# Side-chain swaps in a minibinder against a Dabb family protein

The target is a Dabb family protein from Cytophagales, possibly one domain of it.

Target sequence: MKKNLTLWVVLILTAGFANAQSTTPTRLLRHIVLLTFKEGAPASGIKEVDDSFRNLSVKLKQVKAYETGTVLAEGQSKTITHVYTLGFTSEQDLAGYGASPEHQQHIKIGVSIIERGQAIDYWTTTDPAPSKH

Starting binder: GIFEEIKKESEKYFGELEYATLSLLKRYVRKNPEEKGEKFLEKIKRNSGKSKEEVKIIIKEELWTEL

This is the structural model for those sequences.
Amino acid sequence: MKKNLTLWVVLILTAGFANAQSTTPTRLLRHIVLLTFKEGAPASGIKEVDDSFRNLSVKLKQVKAYETGTVLAEGQSKTITHVYTLGFTSEQDLAGYGASPEHQQHIKIGVSIIERGQAIDYWTTTDPAPSKH
Amino acid sequence: GIFEEIKKESEKYFGELEYATLSLLKRYVRKNPEEKGEKFLEKIKRNSGKSKEEVKIIIKEELWTEL
């Protein structure tokens, strides 16, 4: 049940994802990373972290989808949080991402300017998409 | 179990762990063989002679393999 909700989950036909801009209708295993940077973190350091994630998404064939963004600021928060959303087609590919030498080098980037990190994994679920796309 | 041992050992350096750090540790212990958690605990203890900041980096880098 927890590992594979396929009996209860409708496959989604998706278009417009980066590398998964292919017409293949697949469920994705999302790996969402939230990085909160320290107050006053220099923009160049934040960019370096962003570039490092983007480079992983290009270099590692396991990464089938990638997008990133800045969490919208609410109120008087002085910290910046970026969201990095990766997509995989299997748990094995997510594990391969995590074990890769590229990932091992990546996690050292920005250590001095990141206050906290979180990860959330889930298989996508949704209403059926039109079959023509 | 190994979660509580790593938590207590890490708290020597961080103080009370933030929710985000606890969440990463829980994920780490759940997603890896127990032997890996035991090696992580041993690594923290083996490096106890280093500066507090150096040990914090060791702990962070291990947990951030989950990111």
């Amino acid at each position: 049940m927890k590992k594979n909700l396929t009996l209860w989950v409708v496959l989604i036909l998706t278009a417009g994802f980066a590398n998964a801009q292919s017409t293949t209708p697949t469920r994705l295993l999302r790996h969402i990373v939230l990085l909160t940077f320290k107050e006053g973190a220099p923009a160049s350091g934040i960019k370096e972290v962003d570039d490092s994630f983007r480079n992983l998404s290009v270099k590692l064939k396991q990464v089938k989808a990638y997008e990133t963004g800045t969490v919208l600021a609410e109120g008087q928060s002085k910290t910046i949080t970026h969201v990095y959303t990766l997509g995989f087609t299997s748990e094995q590919d997510l594990a391969g991402y995590g074990a890769s030498p590229e990932h091992q080098q990546h996690i050292k980037i920005g250590v001095s300017i990141i206050e906290r990190g979180q990860a959330i994994d889930y298989w996508t679920t949704t209403d059926p998409a039109p079959s023509k796309h | 179990g190994i979660f509580e041992e790593i938590k207590k050992e890490s708290e020597k350096y961080f103080g009370e762990l933030e929710y985000a750090t606890l969440s990463l540790l829980k994920r780490y212990v759940r997603k890896n063989p127990e032997e890996k958690g035991e090696k992580f605990l041993e690594k923290i203890k083996r490096n106890s002679g280093k500066s507090k900041e150096e040990v914090k980096i060791i702990i962070k880098e291990e947990l951030w393999t989950e990111l």

All structures and effects on binding here are computational predictions, not measurements.

## Trial 1: R27P

The binder's Arg27, in helix 2, rests on the target's Ala119 and forms a salt bridge with its Asp121. For predicted binding, R27P is strongly detrimental. Proline keeps neither contact, and the binder's Glu18 loses its salt bridge to target Arg116. Proline probably also distorts the helix.

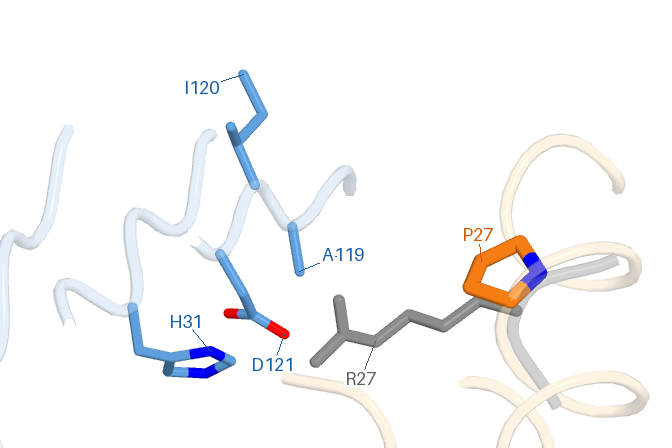
R27P near target Ala119 and Asp121, with the old side chain gray, the new one orange and target residues blue. Only one of the repeated predictions is pictured each time, with dashes for its possible hydrogen bonds; a bond that most other predictions lack is treated as absent in the text.

## Trial 2: E42K + E66Q

The binder's Glu42 has no steady target contact, and its Glu66 grazes target His31 and Ala119. This variant is predicted to bind better and becomes the working design. The contacts stay the same and do not explain the gain.

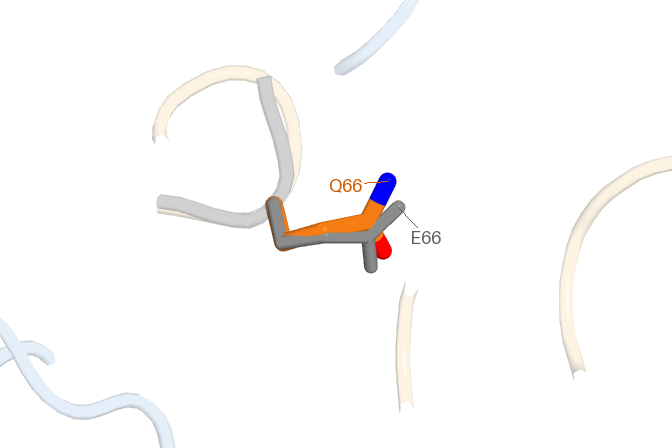
E66Q, with no target residue close enough to be drawn.

## Trial 3: K31A + L67Y

The binder's Lys31 now only brushes target Asp121. Its terminal Leu67 lies against target Val33 and Gly117 through Ala119, hydrogen-bonding through its backbone to target His31 and Tyr97. The computed verdict is strongly detrimental. Ala31 makes no steady contact. Tyr67 keeps the backbone bonds, reaches Leu35 and bonds to the Gly117 backbone, but leaves Gln118 and Ala119. The ring may fit poorly, though either swap could be responsible.

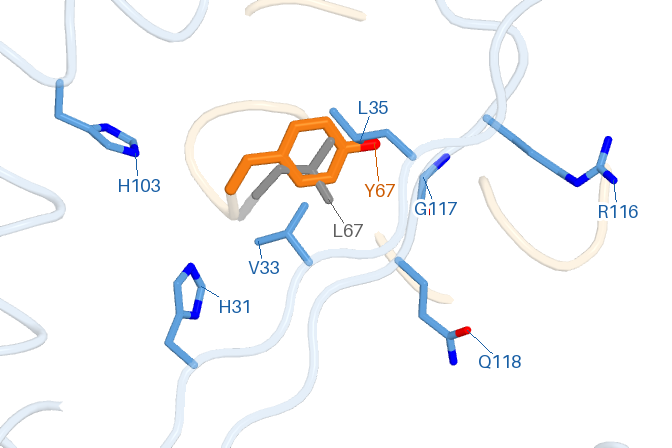
L67Y near target His31, Val33, Leu35 and Gly117, with the old binder laid onto the new pose.

## Trial 4: L67F

Here the binder's Leu67, seated on the target's strands, changes alone. Predicted affinity is lower than the working design's. Phenylalanine keeps leucine's contacts and adds target Leu35, but the distant Glu18 salt bridge disappears. A rigid ring may shift the whole binder, which could also apply to tyrosine.

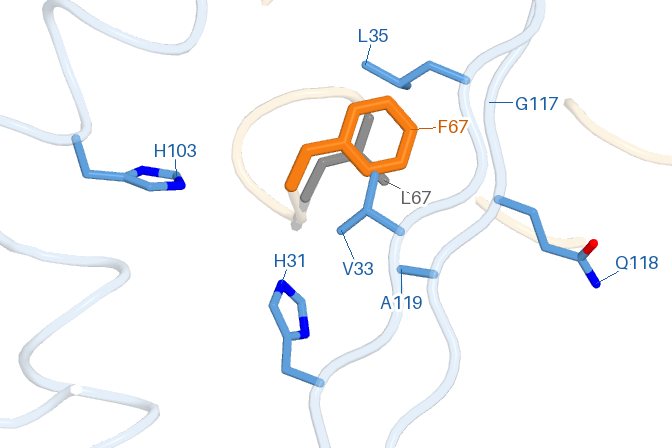
L67F near target Val33, Leu35 and Gly117 through Ala119.

## Trial 5: E18R + W64R

The binder's loop residue Glu18 pairs with target Arg116, close to the like-charged Glu115. Its Trp64, in helix 4, covers target Val111 and Ile114. The result is much poorer predicted binding. Arg18 puts positive charge against Arg116. Arg64 touches target Ile107 and Ile114 and bonds to the backbone of Ile107 and Ile109, but leaves Val111. Repulsion and charge on a greasy patch are both plausible costs.

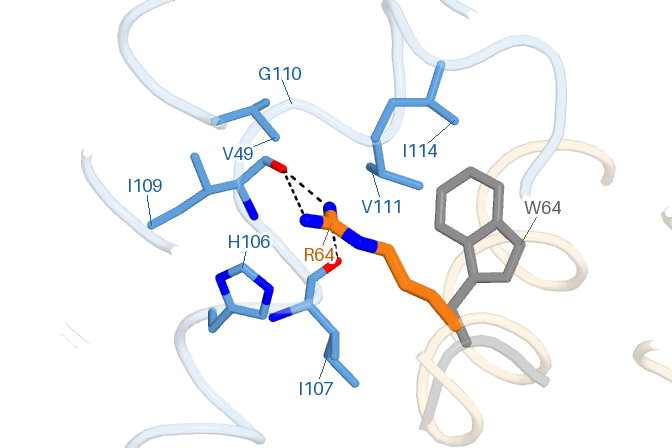
W64R near target Ile107, Ile109, Val111 and Ile114.

## Trial 6: E18Y

This swap replaces only the binder's Glu18, the partner of target Arg116. For modelled binding, it is detrimental. Tyr18 leans on Arg116, and the binder's Leu24 gains contact with target Gly117 and Gln118. In this setting, that packing apparently does not repay the lost salt bridge.

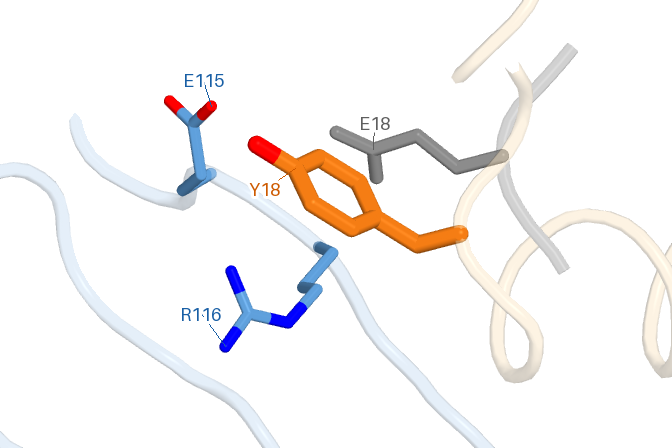
E18Y beside target Glu115 and Arg116.

## Trial 7: A20Q + K31R + E61L

The binder's Ala20 touches target Arg116, its Lys31 skims Asp121, and its Glu61 lies on Val111. The variant is expected to bind about the same, so the working design stays. Gln20 adds target Gln118, Arg31 remains marginal, and Leu61 spreads onto target Ile107 and Lys108. The extra contact may matter little, or the effects may cancel.

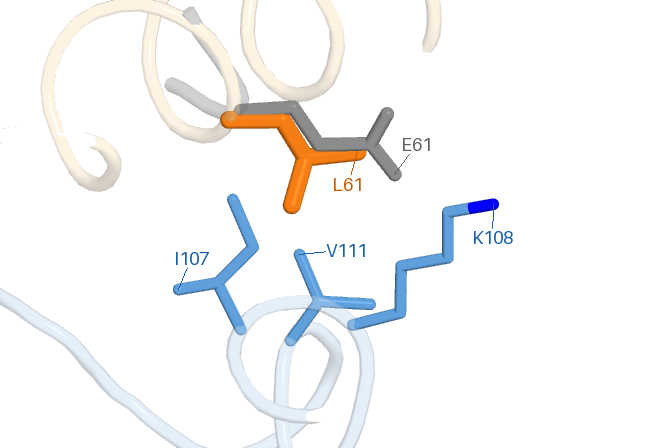
E61L near target Ile107, Lys108 and Val111.

## Trial 8: A20V + K31F + E61K

The same binder positions, facing target Arg116, Asp121 and Val111, take different side chains. The computed verdict is heavily unfavorable. Val20 adds target Gln118, Phe31 grazes target Leu94, Ala95 and Asp121, and Lys61 nearly leaves Val111. Valine's low helix propensity or the thinner packing at 61 could contribute, but neither is isolated.

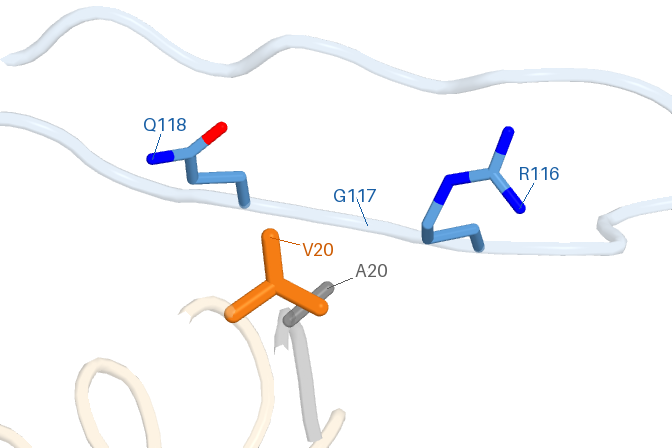
A20V beside target Arg116, Gly117 and Gln118.

## Trial 9: E18Y + R30E + E34K

The binder's Glu18 pairs with target Arg116, while its Arg30 and Glu34 have no steady target contact. Predicted affinity is higher, and this becomes the working design. Tyr18 and Leu24 make the contacts seen in trial 6, and the binder's Lys60 gains a hydrogen bond to the backbone of target Val111. Since E18Y alone was unfavorable, one or both charge reversals appear to matter. They still make no steady contact, so they may act through the binder's own shape.

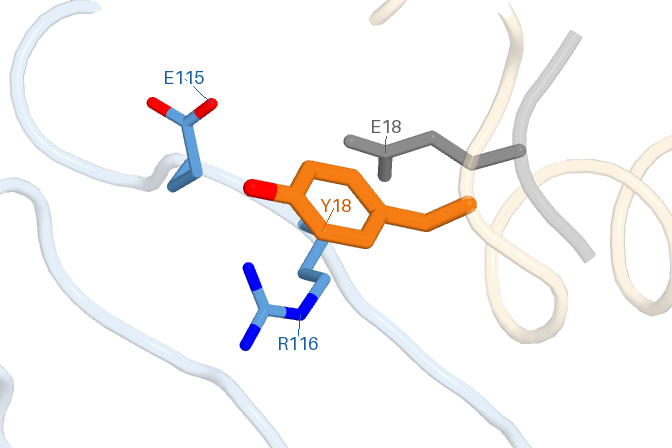
E18Y next to target Glu115 and Arg116.

## Trial 10: E53L

The binder's Glu53, in helix 4, forms a salt bridge with target Lys38. The outcome is far poorer predicted binding. The variant cannot be placed on the target reliably, so its contacts are unknown. Leucine may be ill-suited to this polar spot.

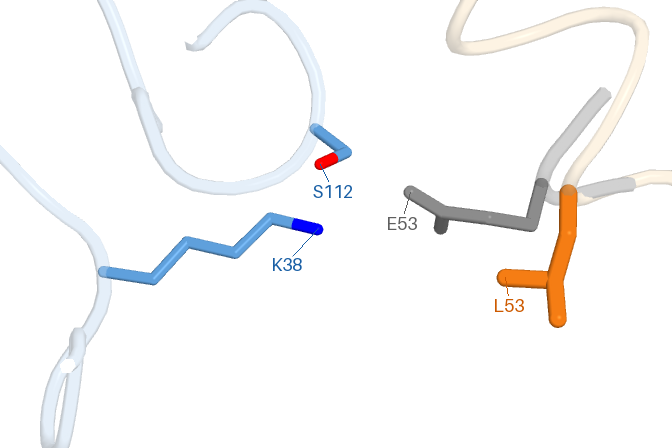
E53L near target Lys38 and Ser112, with the variant laid onto the earlier design's pose.

## Trial 11: A20H + E53N + T65V

The binder's Ala20 now touches target Gln118, its Glu53 pairs with Lys38, and its Thr65 brushes His103 and Ile107. For predicted binding, the combination is very harmful. His20 adds target Arg116, Asn53 loses the salt bridge, and Val65 stays peripheral. The binder's Leu24 leaves target Gly117 and Gln118, so histidine might be pushing helix 2 away, though it is not tested alone.

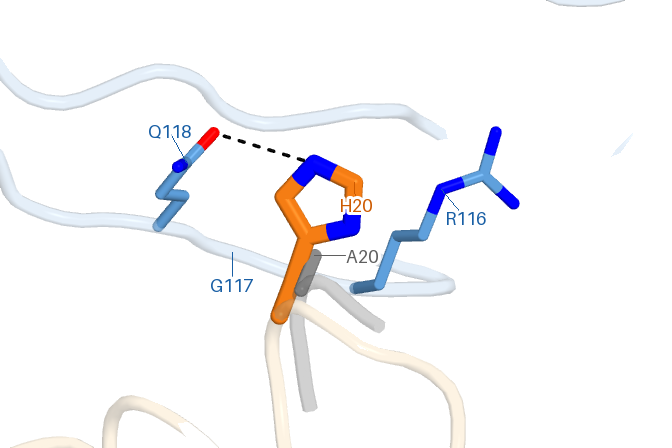
A20H beside target Arg116, Gly117 and Gln118.

## Trial 12: W64F

The binder's Trp64 sits against target Ile107, Val111 and Ile114. The W64F variant is predicted to bind better and becomes the working design. Phenylalanine gives up Ile107 but keeps Val111 and Ile114, and the binder's Ile57 gains target Ser112. The smaller ring still suits this hydrophobic patch and probably lets helix 4 settle more closely.

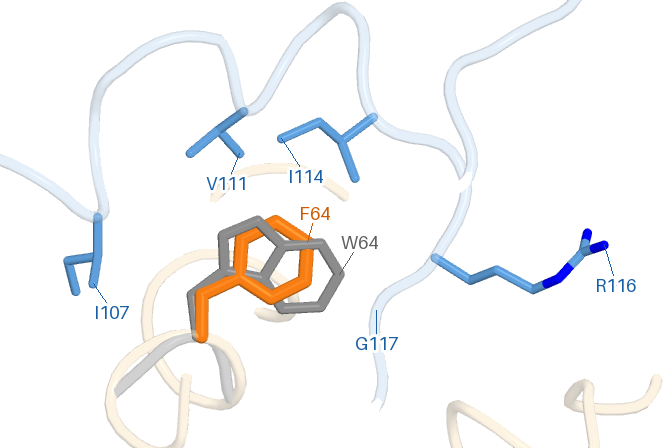
W64F near target Ile107, Val111 and Ile114.

## Trial 13: A20Y

The binder's Ala20, resting on target Gln118, changes alone. The modelled verdict is detrimental. Tyrosine adds target Arg116, yet no larger residue tried here has come with a gain. Space between helix 2 and the target strand is probably limited.

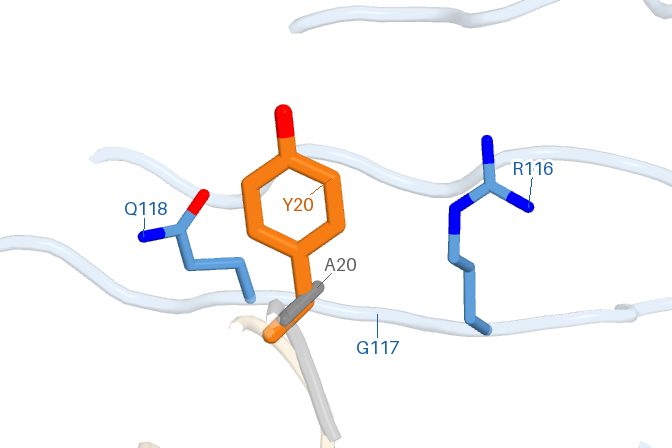
A20Y beside target Arg116, Gly117 and Gln118.

## Trial 14: L24F + Q66E

The binder's Leu24 lightly touches target Gly117 through Ala119, and its Gln66 grazes His31 and Ala119. Predicted affinity is far lower. Phe24 presses on that strand and Glu66 gains a backbone hydrogen bond to target His31. However, binder Leu67 loses Gly117 and Gln118, and binder Thr65 loses Ile107. The ring may displace the binder's tail, though the restored charge could also contribute.

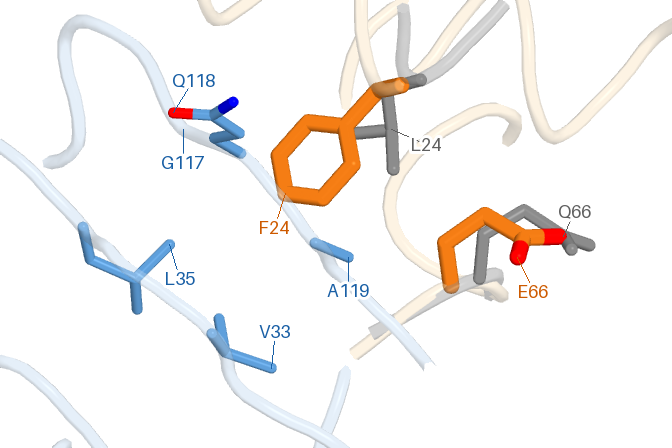
L24F + Q66E near target Val33, Leu35 and Gly117 through Ala119.

## Trial 15: S23T + E53N

The binder's Ser23 skims target Gln118, and its Glu53 pairs with target Lys38. Predicted binding is essentially unaffected, and the working design stays. Thr23 remains marginal, Asn53 loses the salt bridge, and binder Ile57 leaves target Ser112. The bridge therefore seems dispensable here, and its loss alone is unlikely to explain trial 10.

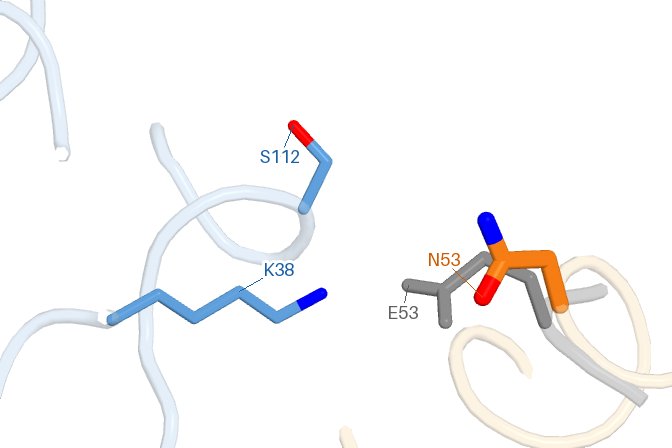
E53N near target Lys38 and Ser112.

## Trial 16: A20V + E53D + E61R

The binder's Ala20, Glu53 and Glu61 contact target Gln118, Lys38 and Val111, respectively. For computed binding, these swaps are strongly detrimental. Val20 adds target Arg116, the shorter Asp53 loses the bridge, and Arg61 lies against the like-charged target Lys108 as well as Val111. As in trial 8, valine at 20 accompanies positive charge at 61, so their effects cannot be separated.

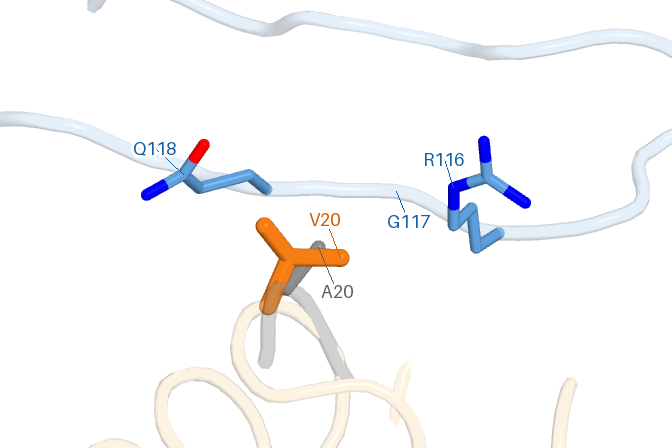
A20V next to target Arg116, Gly117 and Gln118.

## Trial 17: Y18S + K60L + Q66F

The binder's Tyr18 lies along target Glu115 and Arg116, hydrogen-bonding to Glu115. Its Lys60, although near target Lys38, bonds to the backbone of Val111 and Ile114. Its Gln66 brushes target His31 and Ala119. The variant is predicted to bind much worse and is dropped. Ser18 and Leu60 keep only glancing contacts, and Phe66 stays marginal. The lost hydrogen bonds and packing are likely causes, in unknown shares.

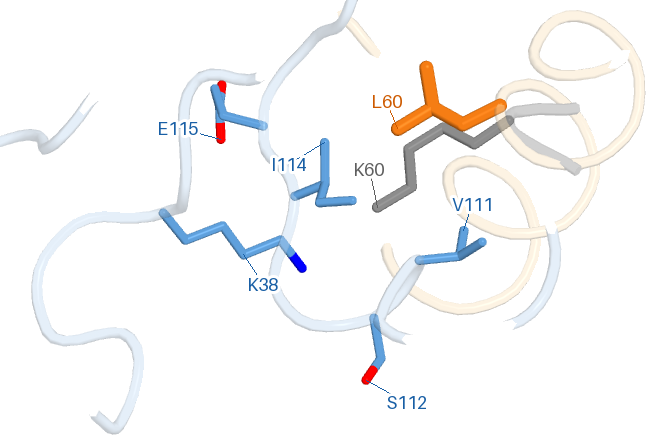
K60L near target Lys38, Val111, Ile114 and Glu115.

## The final design

The best design comes from trial 12 and carries E18Y + R30E + E34K + E42K + W64F + E66Q. It is predicted to bind far better than the start, with a confidently modelled interface.

Final binder: GIFEEIKKESEKYFGELYYATLSLLKRYVEKNPKEKGEKFLKKIKRNSGKSKEEVKIIIKEELFTQL

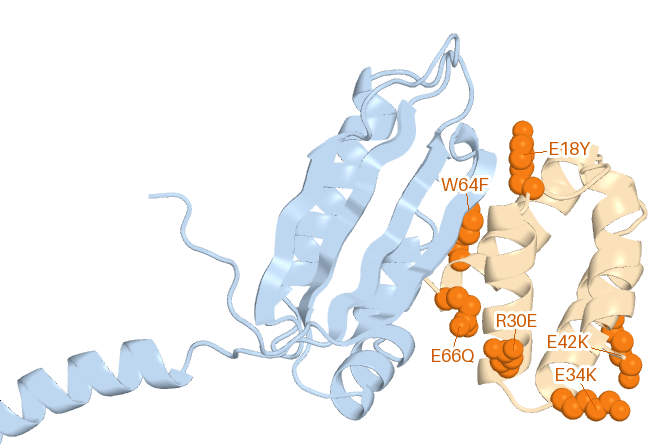
The final complex, with the target pale blue, the binder pale orange and side chains that differ from the start as orange spheres.

## What this target wants

The predictions favor moderately sized hydrophobic side chains at the center of the interface. Leucine at binder position 67 suits the target's strands around Val33, and phenylalanine at 64 suits its Val111 and Ile114, with the binder's Ile57, Glu61 and Thr65 packing nearby.

Around them, the favored binder has Arg27 paired with target Asp121, Lys60 bonded to the target backbone, and a small residue at 20. Tyr18 works against target Glu115 and Arg116 in the company of R30E + E34K, but not as a lone swap. Position 53 appears to tolerate asparagine in place of glutamate.

The predictions argue against proline at 27, leucine at 53, and aromatic rings at 20 or 67. Phenylalanine at 24 and positive charge at 18, 61 or 64 are also suspect, though seen only in combinations. Extra contacts often bring no predicted gain, so check whether a swap preserves those the binder already has.